Minibinder design against a bacterial N-acetyltransferase

The surface that the binder covers on this bacterial N-acetyltransferase consists of an exposed strand near the N-terminus and the helical face beside it. The binder is an 80-residue minibinder rich in beta strands. All structures and binding outcomes described here come from a model that predicts structure, and none is measured.

Target sequence: MIPPTLTTARLTSAPPQASDFEDSAAMWSDPMVTRHIGGRTSTPEESWHRLLRARGLWAVLGYGYWAARETETGRYVGEIGFADFHRGIAPSIDGIPEMGWALASWAHGQGFASEAIVGALAWAKARWGDAPVVCIIDPDNAPSLKLAHKMGFVEVVRTSYRDAPTVLLQRG

Starting binder sequence: GNKVTVEKLDDNTAKVTVEVDGGRITITLPASDNQKIVVKDLDDAEVLKDDDGDYVIITIEVKDEDGNVLLTVMVVILIR

Co-folded model of the target and the binder:
């Protein structure tokens, strides 16, 4: 199955390609982006591996991440999608698509994250109907928690992942 | 109801405008003169109802002369 491009009011989102590498690496090297996602920036090599992994999700699972760009300018907005990372987290979420998002710092505060998530959720509805999806979010990441609640995710439990506090939320 | 307008911009590019009740979006697609832009189920477009609003989903395919799908685009329009 060819993964589709998603088009919303301001965004064109497509599965990552090698040509996205420089923009993705720049985003993941920005501490404003990473402070609540592991707490450290990525090297170019780590970002390259992340891009390859993002494409691998599509090949293995039939779902994955999109790279989102502002349609009028081509400017890199961020990355959003679904994964199954087989995380060591309790309760287990193996086999349930886990939604995630990260936006470039310039794109913050403009409604781009909610627009991208709506596009991905529309795809998920068409693909999986009302089946549940989850996300996990650092409890100190207030903007992402607020966004998850706005998008219909409801807190299930507060738990830990790799010895760090984590909020598990579910939609559906 | 739902309307799709296709406007050729140049030899390899088309502008597609999708209009639904309560919303409109315009996109640009790579499509040459010998390729076809196909809108799937335009009259029966899927409407997804969600707590945050209703969305109309239109799937557009660009096909080559042999009918192979070269590109699939999902256009998601908030209509509330």
């Amino acid at each position: 199955m060819i993964p589709p491009t998603l088009t919303t009011a301001r965004l064109t989102s497509a599965p990552p390609q090698a040509s996205d590498f420089e923009d993705s690496a720049a985003m993941w090297s920005d501490p404003m982006v990473t402070r609540h996602i592991g707490g450290r920036t990525s090297t170019p090599e780590e970002s390259w591996h992340r891009l390859l992994r993002a494409r691998g999700l599509w090949a293995v699972l039939g779902y994955g991440y999109w790279a989102a760009r502002e349609t009028e300018t081509g400017r890199y907005v961020g990355e959003i999608g679904f994964a199954d990372f087989h995380r060591g987290i309790a309760p287990s979420i193996d086999g349930i698509p886990e939604m995630g998002w990260a936006l470039a710092s310039w794109a913050h505060g403009q409604g781009f994250a909610s627009e991208a998530i709506v596009g991905a959720l529309a795809w998920a509805k068409a693909r999986w109907g009302d089946a549940p999806v989850v996300c996990i979010i650092d409890p100190d990441n207030a903007p992402s928690l607020k966004l998850a609640h706005k998008m219909g995710f409801v807190e299930v439990v507060r738990t830990s992942y790799r010895d760090a506090p984590t909020v598990l939320l579910q939609r559906g | 109801g739902n309307k799709v307008t296709v406007e050729k911009l140049d030899d390899n590019t088309a502008k597609v405008t999708v209009e639904v009740d309560g919303g409109r979006i315009t996109i640009t697609l790579p499509a040459s003169d010998n390729q076809k832009i196909v809108v799937k189920d335009l009259d029966d477009a899927e409407v997804l109802k969600d707590d945050d609003g209703d969305y109309v989903i239109i799937t557009i395919e660009v096909k080559d002369e042999d009918g192979n799908v070269l590109l699939t685009v999902m256009v998601v329009i908030l209509i509330r």

In the starting design, the binder's seventh strand pairs with the target strand through backbone hydrogen bonds from binder Thr72, Met74 and Val76 to target Thr5 and Thr7. Binder Ile25 and Ile27 rest against target Thr8 and Thr7, respectively. On the helical face, binder Leu48, Ile57 and Val76 gather around target Ala122, and binder Tyr55 lies on target Val118. Each round makes one change to the baseline, meaning the best design so far, and is judged against it.

Round 1 makes the change T72E in the seventh strand, where binder Thr72 sits against target Pro4 and shares a backbone hydrogen bond with target Thr5. The variant is inferior by the score. The model cannot place it on the target with confidence, so its contacts are unknown. Glutamate suits a strand less well than threonine does, which may matter in this particular baseline.

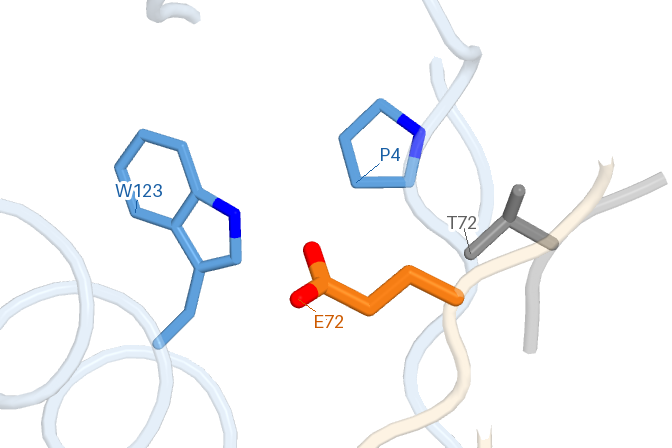
T72E near target Pro4 and Trp123, with the old side chain in gray, the new one in orange and target residues in blue. Only one of the repeated predictions is pictured each time, with dashes for its possible hydrogen bonds; the text follows the consensus of the predictions, so the two can differ.

Round 2 tries E46Q at a binder loop residue that only grazes target Ala126. The calculation disfavors it, and no reliable arrangement of the complex emerges. The change removes a negative charge while keeping the shape, but so faint a contact does not explain the result.

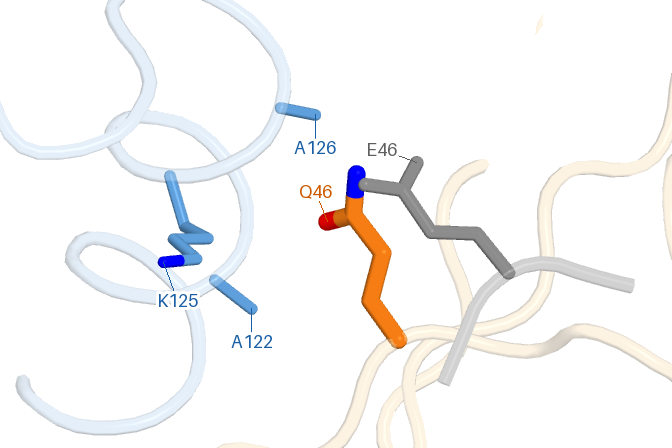
E46Q with target Ala122, Lys125 and Ala126.

In round 3, I25K replaces the isoleucine in the binder's third strand that leans on target Thr8. By the score, the result is inferior, and its position on the target is uncertain. A flexible, charged lysine is probably a poor substitute for a branched, nonpolar side chain that can both support the strand and cover the threonine.

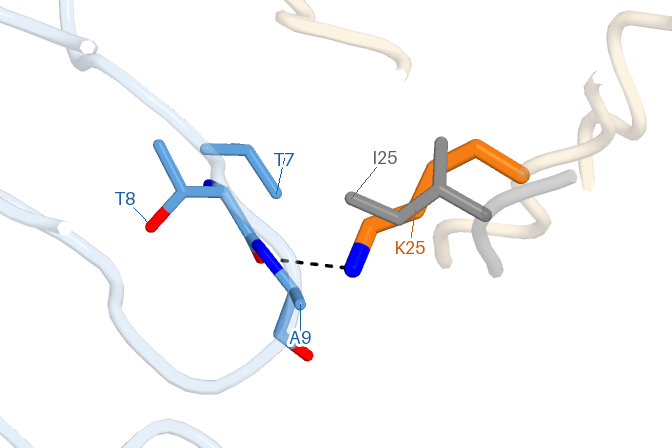
I25K beside target Thr7, Thr8 and Ala9.

Round 4 introduces V69F in a binder loop, where the valine brushes target Ile2. This change is disfavored by the calculation. There is no dependable pose to show where the ring goes, so the cause remains open.

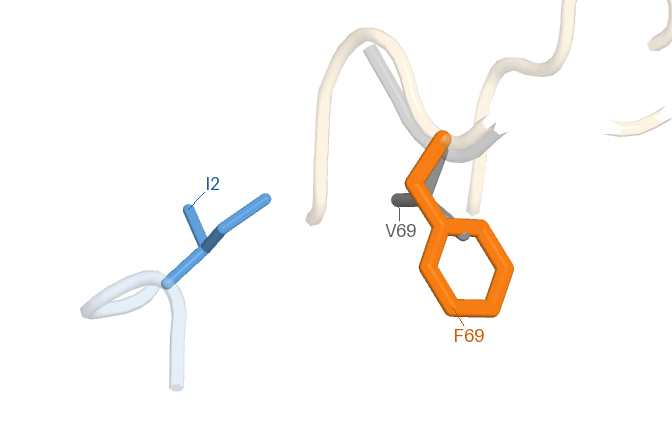
V69F near target Ile2, with the variant overlaid on the earlier design's pose.

Round 5 tests Y55L in the sixth strand, where binder Tyr55 covers target Val118. Leucine proves inferior by the score, and the model no longer settles on a binding mode. Since leucine is also hydrophobic, the position may need the breadth or reach of the aromatic ring.

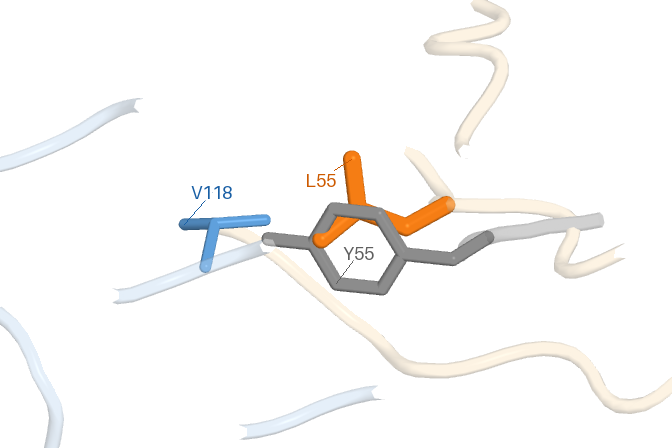
Y55L next to target Val118.

Round 6 applies D52Y to a binder loop aspartate in marginal contact with target Lys150. The calculation disfavors the variant and gives it no trustworthy placement. One possibility is that this loop has trouble accommodating a larger side chain.

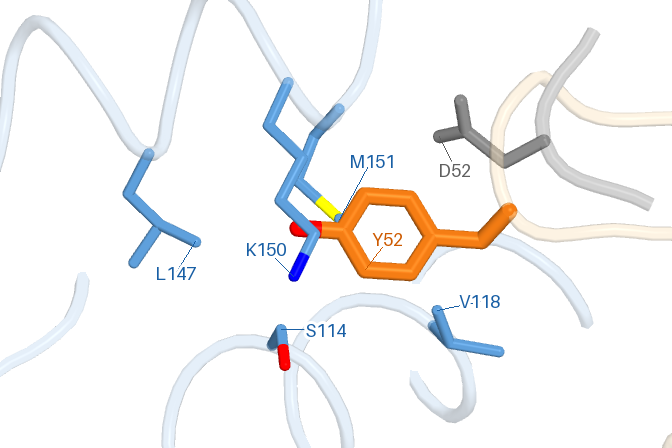
D52Y overlaid on the earlier design's pose, with target Ser114, Val118, Leu147, Lys150 and Met151.

Round 7 makes the change V20A in the binder's second strand, at a residue with no consistent target contact. The variant is far superior by the score and becomes the baseline. Ala20 has no steady contact either, but binder Leu48 now reaches target Leu121. The smaller side chain may let the binder's fold settle differently against the helix, although the contacts alone do not account for so large an effect.

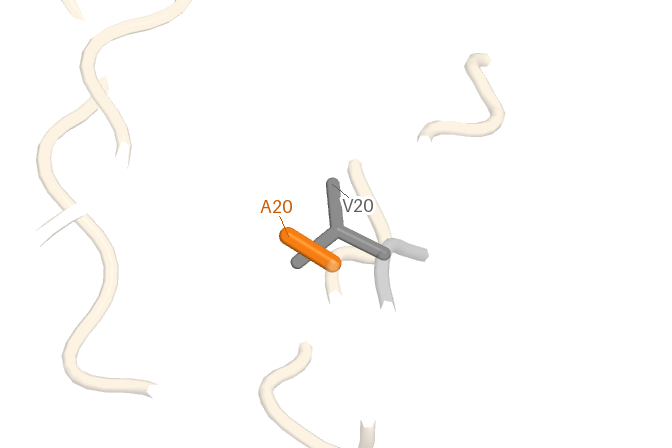
V20A in the binder, with no target residue near enough to be drawn.

Round 8 returns to I25K, now with Ala20 in place and binder Ile25 still resting on target Thr8. It is strongly disfavored by the calculation, and again the complex cannot be modelled with confidence. The same direction on two baselines suggests that lysine is a poor match for this site itself.

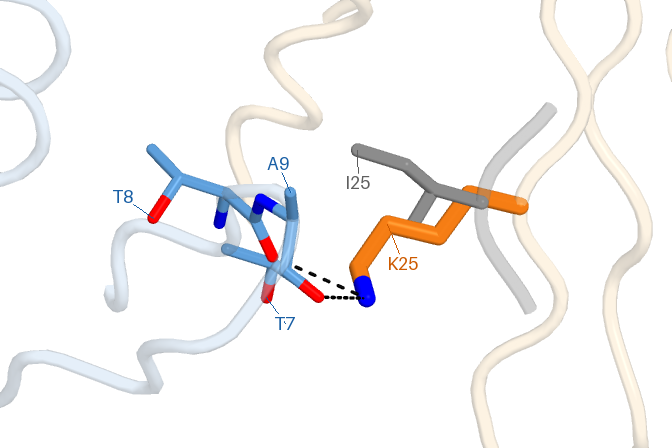
I25K with target Thr7, Thr8 and Ala9.

In round 9, D52E lengthens binder Asp52, which in this baseline forms a salt bridge with target Lys150. The variant comes out far inferior by the score. Glutamate makes the same salt bridge, so the contacts do not explain the drop. Together with the tyrosine result, it hints that side chains larger than aspartate sit badly in this loop.

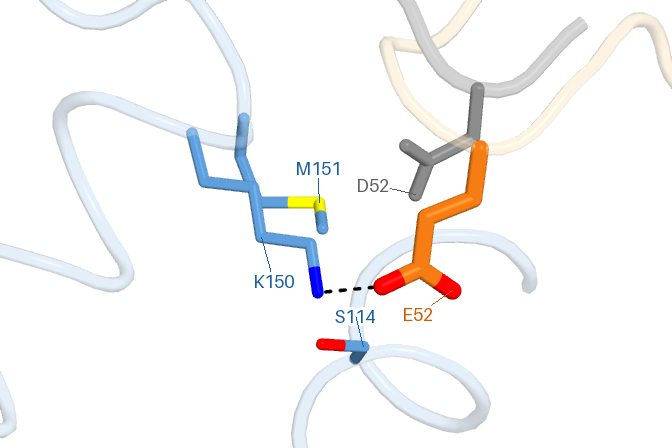
D52E near target Ser114, Lys150 and Met151.

Round 10 tries I57L in the sixth strand, where binder Ile57 touches target Ala122 and Lys125. The calculation disfavors the swap. Leucine keeps Ala122 but loses Lys125, and binder Leu48 leaves target Leu121, although binder Asp52 gains packing against target Lys150. The two isomers differ only in branching, so the shape of isoleucine probably fits this helix better.

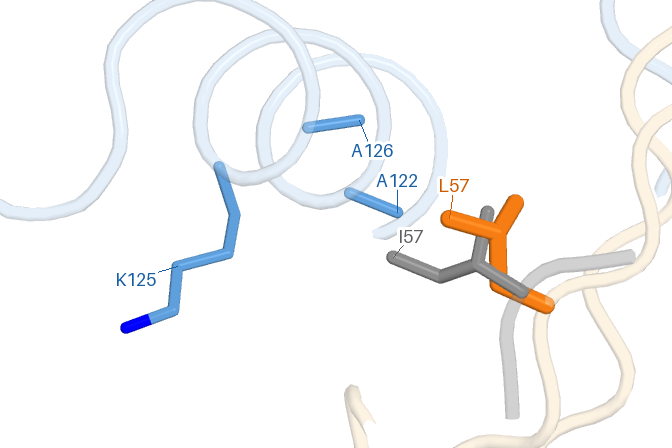
I57L facing target Ala122, Lys125 and Ala126.

Round 11 introduces D50V in the fifth strand, where binder Asp50 only skims target Lys150 and Met151. The change is strongly favored by the calculation and joins V20A in the baseline. Val50 packs against target Met151, and binder Leu48 adds target Val118. Two hydrogen bonds also appear, one from the backbone of binder Lys49 to target Arg171 and one between the backbones of binder Asp51 and target Lys150. Valine favors strands and, unlike a carboxylate, is easily shielded from water, which likely lets this whole segment lie closer to the nonpolar patch.

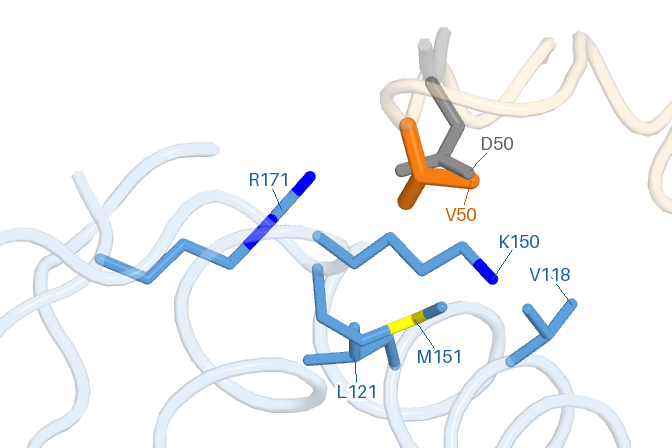
D50V among target Val118, Leu121, Lys150, Met151 and Arg171.

Round 12 repeats T72E on this baseline, where binder Thr72 still meets target Pro4 and Thr5. The score is about level, and the change is not kept. Glu72 preserves both the packing on Pro4 and the backbone bond to Thr5, while binder Leu48 picks up target Lys125. Backbone pairing does not require a threonine, and the broader interface may now absorb a cost that the starting design could not.

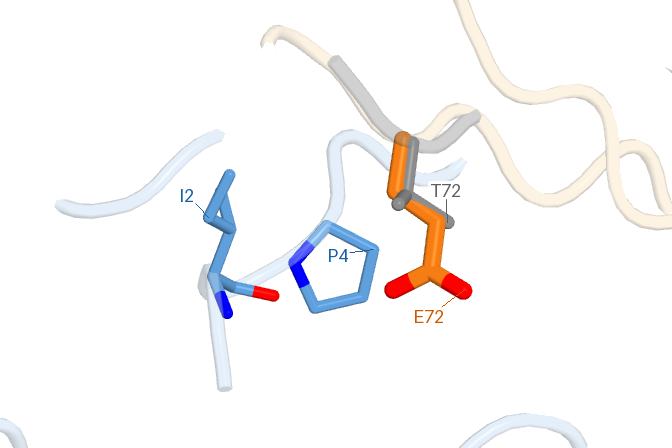
T72E with target Ile2 and Pro4.

Round 13 tests V50M at the binder valine lying against target Met151. The calculation has no clear preference, so valine stays. Met50 reaches target Val118 and Leu121 as well as Met151, and binder Val69 settles onto target Ile2. However, binder Leu48 loses Val118, and the backbone bonds of binder Lys49 and Asp51 disappear. Wider nonpolar contact seems to be traded for the close approach of the backbone.

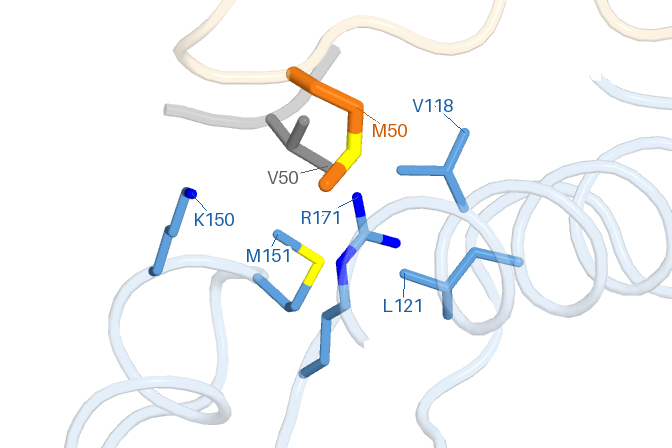
V50M among target Val118, Leu121, Lys150, Met151 and Arg171.

In round 14, D52A removes the binder carboxylate that pairs with target Lys150. The variant is neither superior nor inferior by the score, and the baseline stands. Alanine makes only slight contact with Lys150, while binder Leu48 gains target Lys125. The salt bridge apparently contributes little here, as is common for charge pairs exposed to water. Size may matter more than charge at this position, though the three substitutions are made on different baselines.

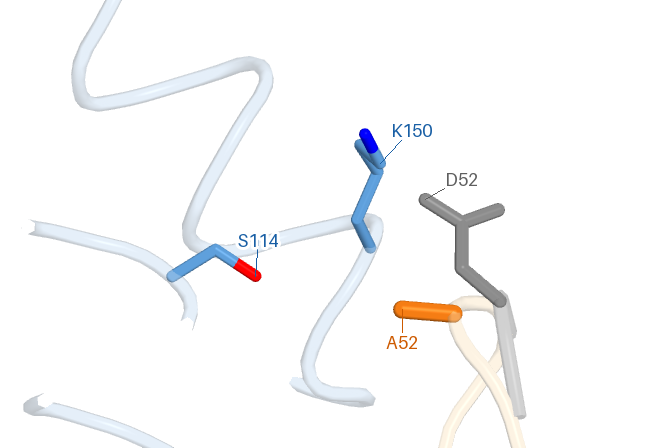
D52A near target Ser114 and Lys150.

Round 15 applies Y55N to the binder tyrosine that lies over target Val118. The calculation strongly disfavors it and finds no convincing pose. Asparagine is small and polar, and like leucine it lacks a ring, which supports the inference that this site needs a broad side chain to cover it.

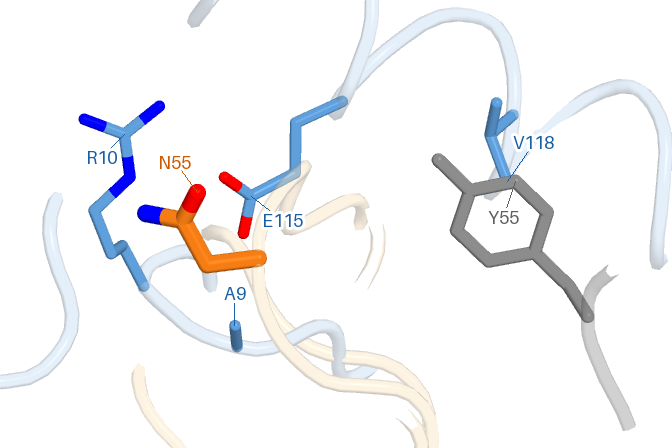
Y55N overlaid on the earlier design's pose, with target Ala9, Arg10, Glu115 and Val118.

Round 16 makes the change L70M in the seventh strand, where binder Leu70 lightly touches target Ile2. The score is essentially unchanged, and leucine is retained. Methionine touches Ile2 just as lightly, so this peripheral position probably does not distinguish between the two nonpolar side chains.

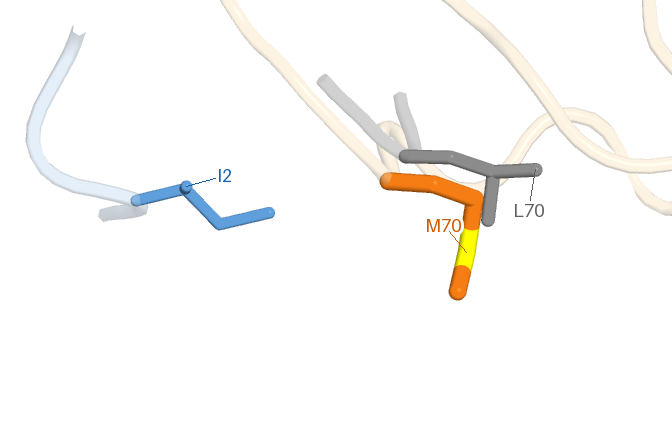
L70M beside target Ile2.

Round 17 tries L48D in the fifth strand, where binder Leu48 nestles among target Val118, Leu121 and Ala122. By the score, aspartate is far inferior. It gives up all of that packing and merely grazes target Lys125. The backbone bonds of binder Lys49 and Asp51 are lost too, as is the contact of binder Ile57 with Lys125. A charge facing this nonpolar patch likely keeps the surrounding strand from seating.

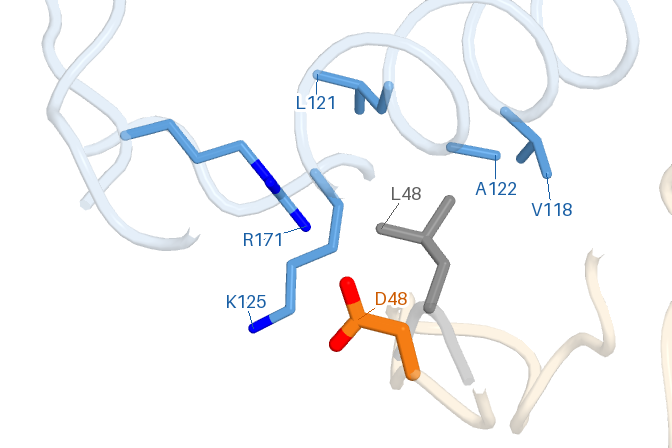
L48D facing target Val118, Leu121, Ala122, Lys125 and Arg171.

Round 18 tests L48E, putting a longer acid in place of the same leucine on target Val118, Leu121 and Ala122. It is strongly disfavored by the calculation. Glu48 scarcely reaches target Lys125, and the same neighboring contacts vanish as with aspartate, although binder Tyr55 gains target Ala122. Extra length does not help, which points to the charge and the lost hydrophobic packing as the probable causes.

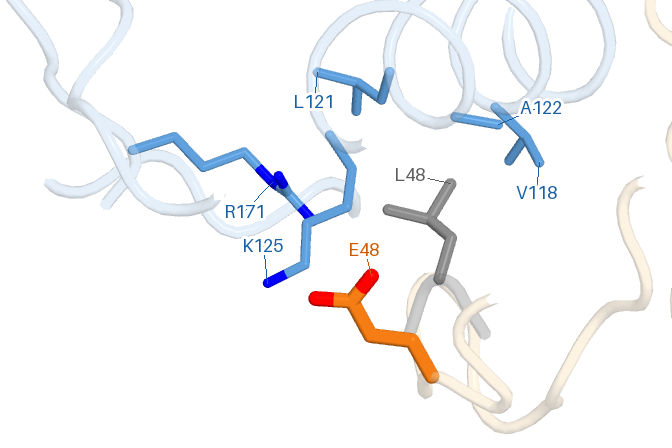
L48E facing target Val118, Leu121, Ala122, Lys125 and Arg171.

The best design overall is the baseline from round 11, which carries V20A and D50V. It is far superior to the starting design by the score, and its interface is predicted with confidence.

Final binder sequence: GNKVTVEKLDDNTAKVTVEADGGRITITLPASDNQKIVVKDLDDAEVLKVDDGDYVIITIEVKDEDGNVLLTVMVVILIR

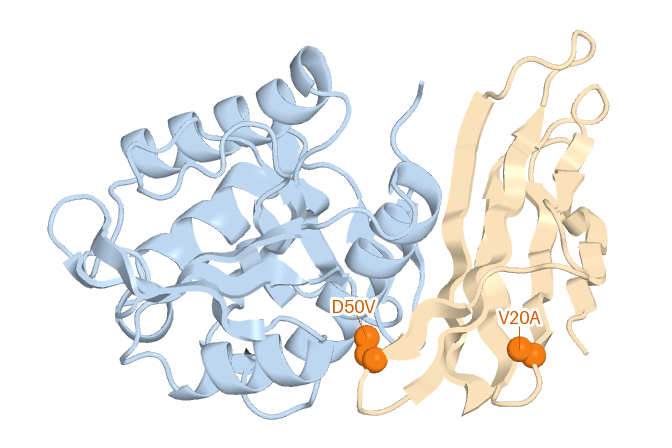
The whole final complex, with the target in pale blue, the binder in pale orange and the side chains that differ from the start as orange spheres.

The predictions favor a binder that pairs a strand with the target's N-terminal strand and covers the adjacent helices with nonpolar side chains. Binder Thr72, Met74 and Val76 supply the backbone pairing, with Met74 also packing against target Pro4, Leu6 and Trp123, and binder Ile25 and Ile27 alongside. Positions 27, 74 and 76 are never varied, so their roles rest on modelled contacts alone. On the helices, the preferred binder residues are leucine at 48 for target Val118, Leu121 and Ala122, valine or methionine at 50 for target Met151, tyrosine at 55 for target Val118, and isoleucine at 57 for target Ala122 and Lys125. Away from the interface, alanine is much preferred to valine at binder position 20.

The predictions argue against acids at binder positions 48 and 50, lysine at 25, smaller nonaromatic residues at 55, and side chains larger than aspartate at 52, where the salt bridge itself appears dispensable. Lightly touching positions are not automatically free to vary, since E46Q and V69F are disfavored in the starting design. Once Ala20 and Val50 are in place, methionine at 70 and glutamate at 72 are each tolerated but bring no predicted gain.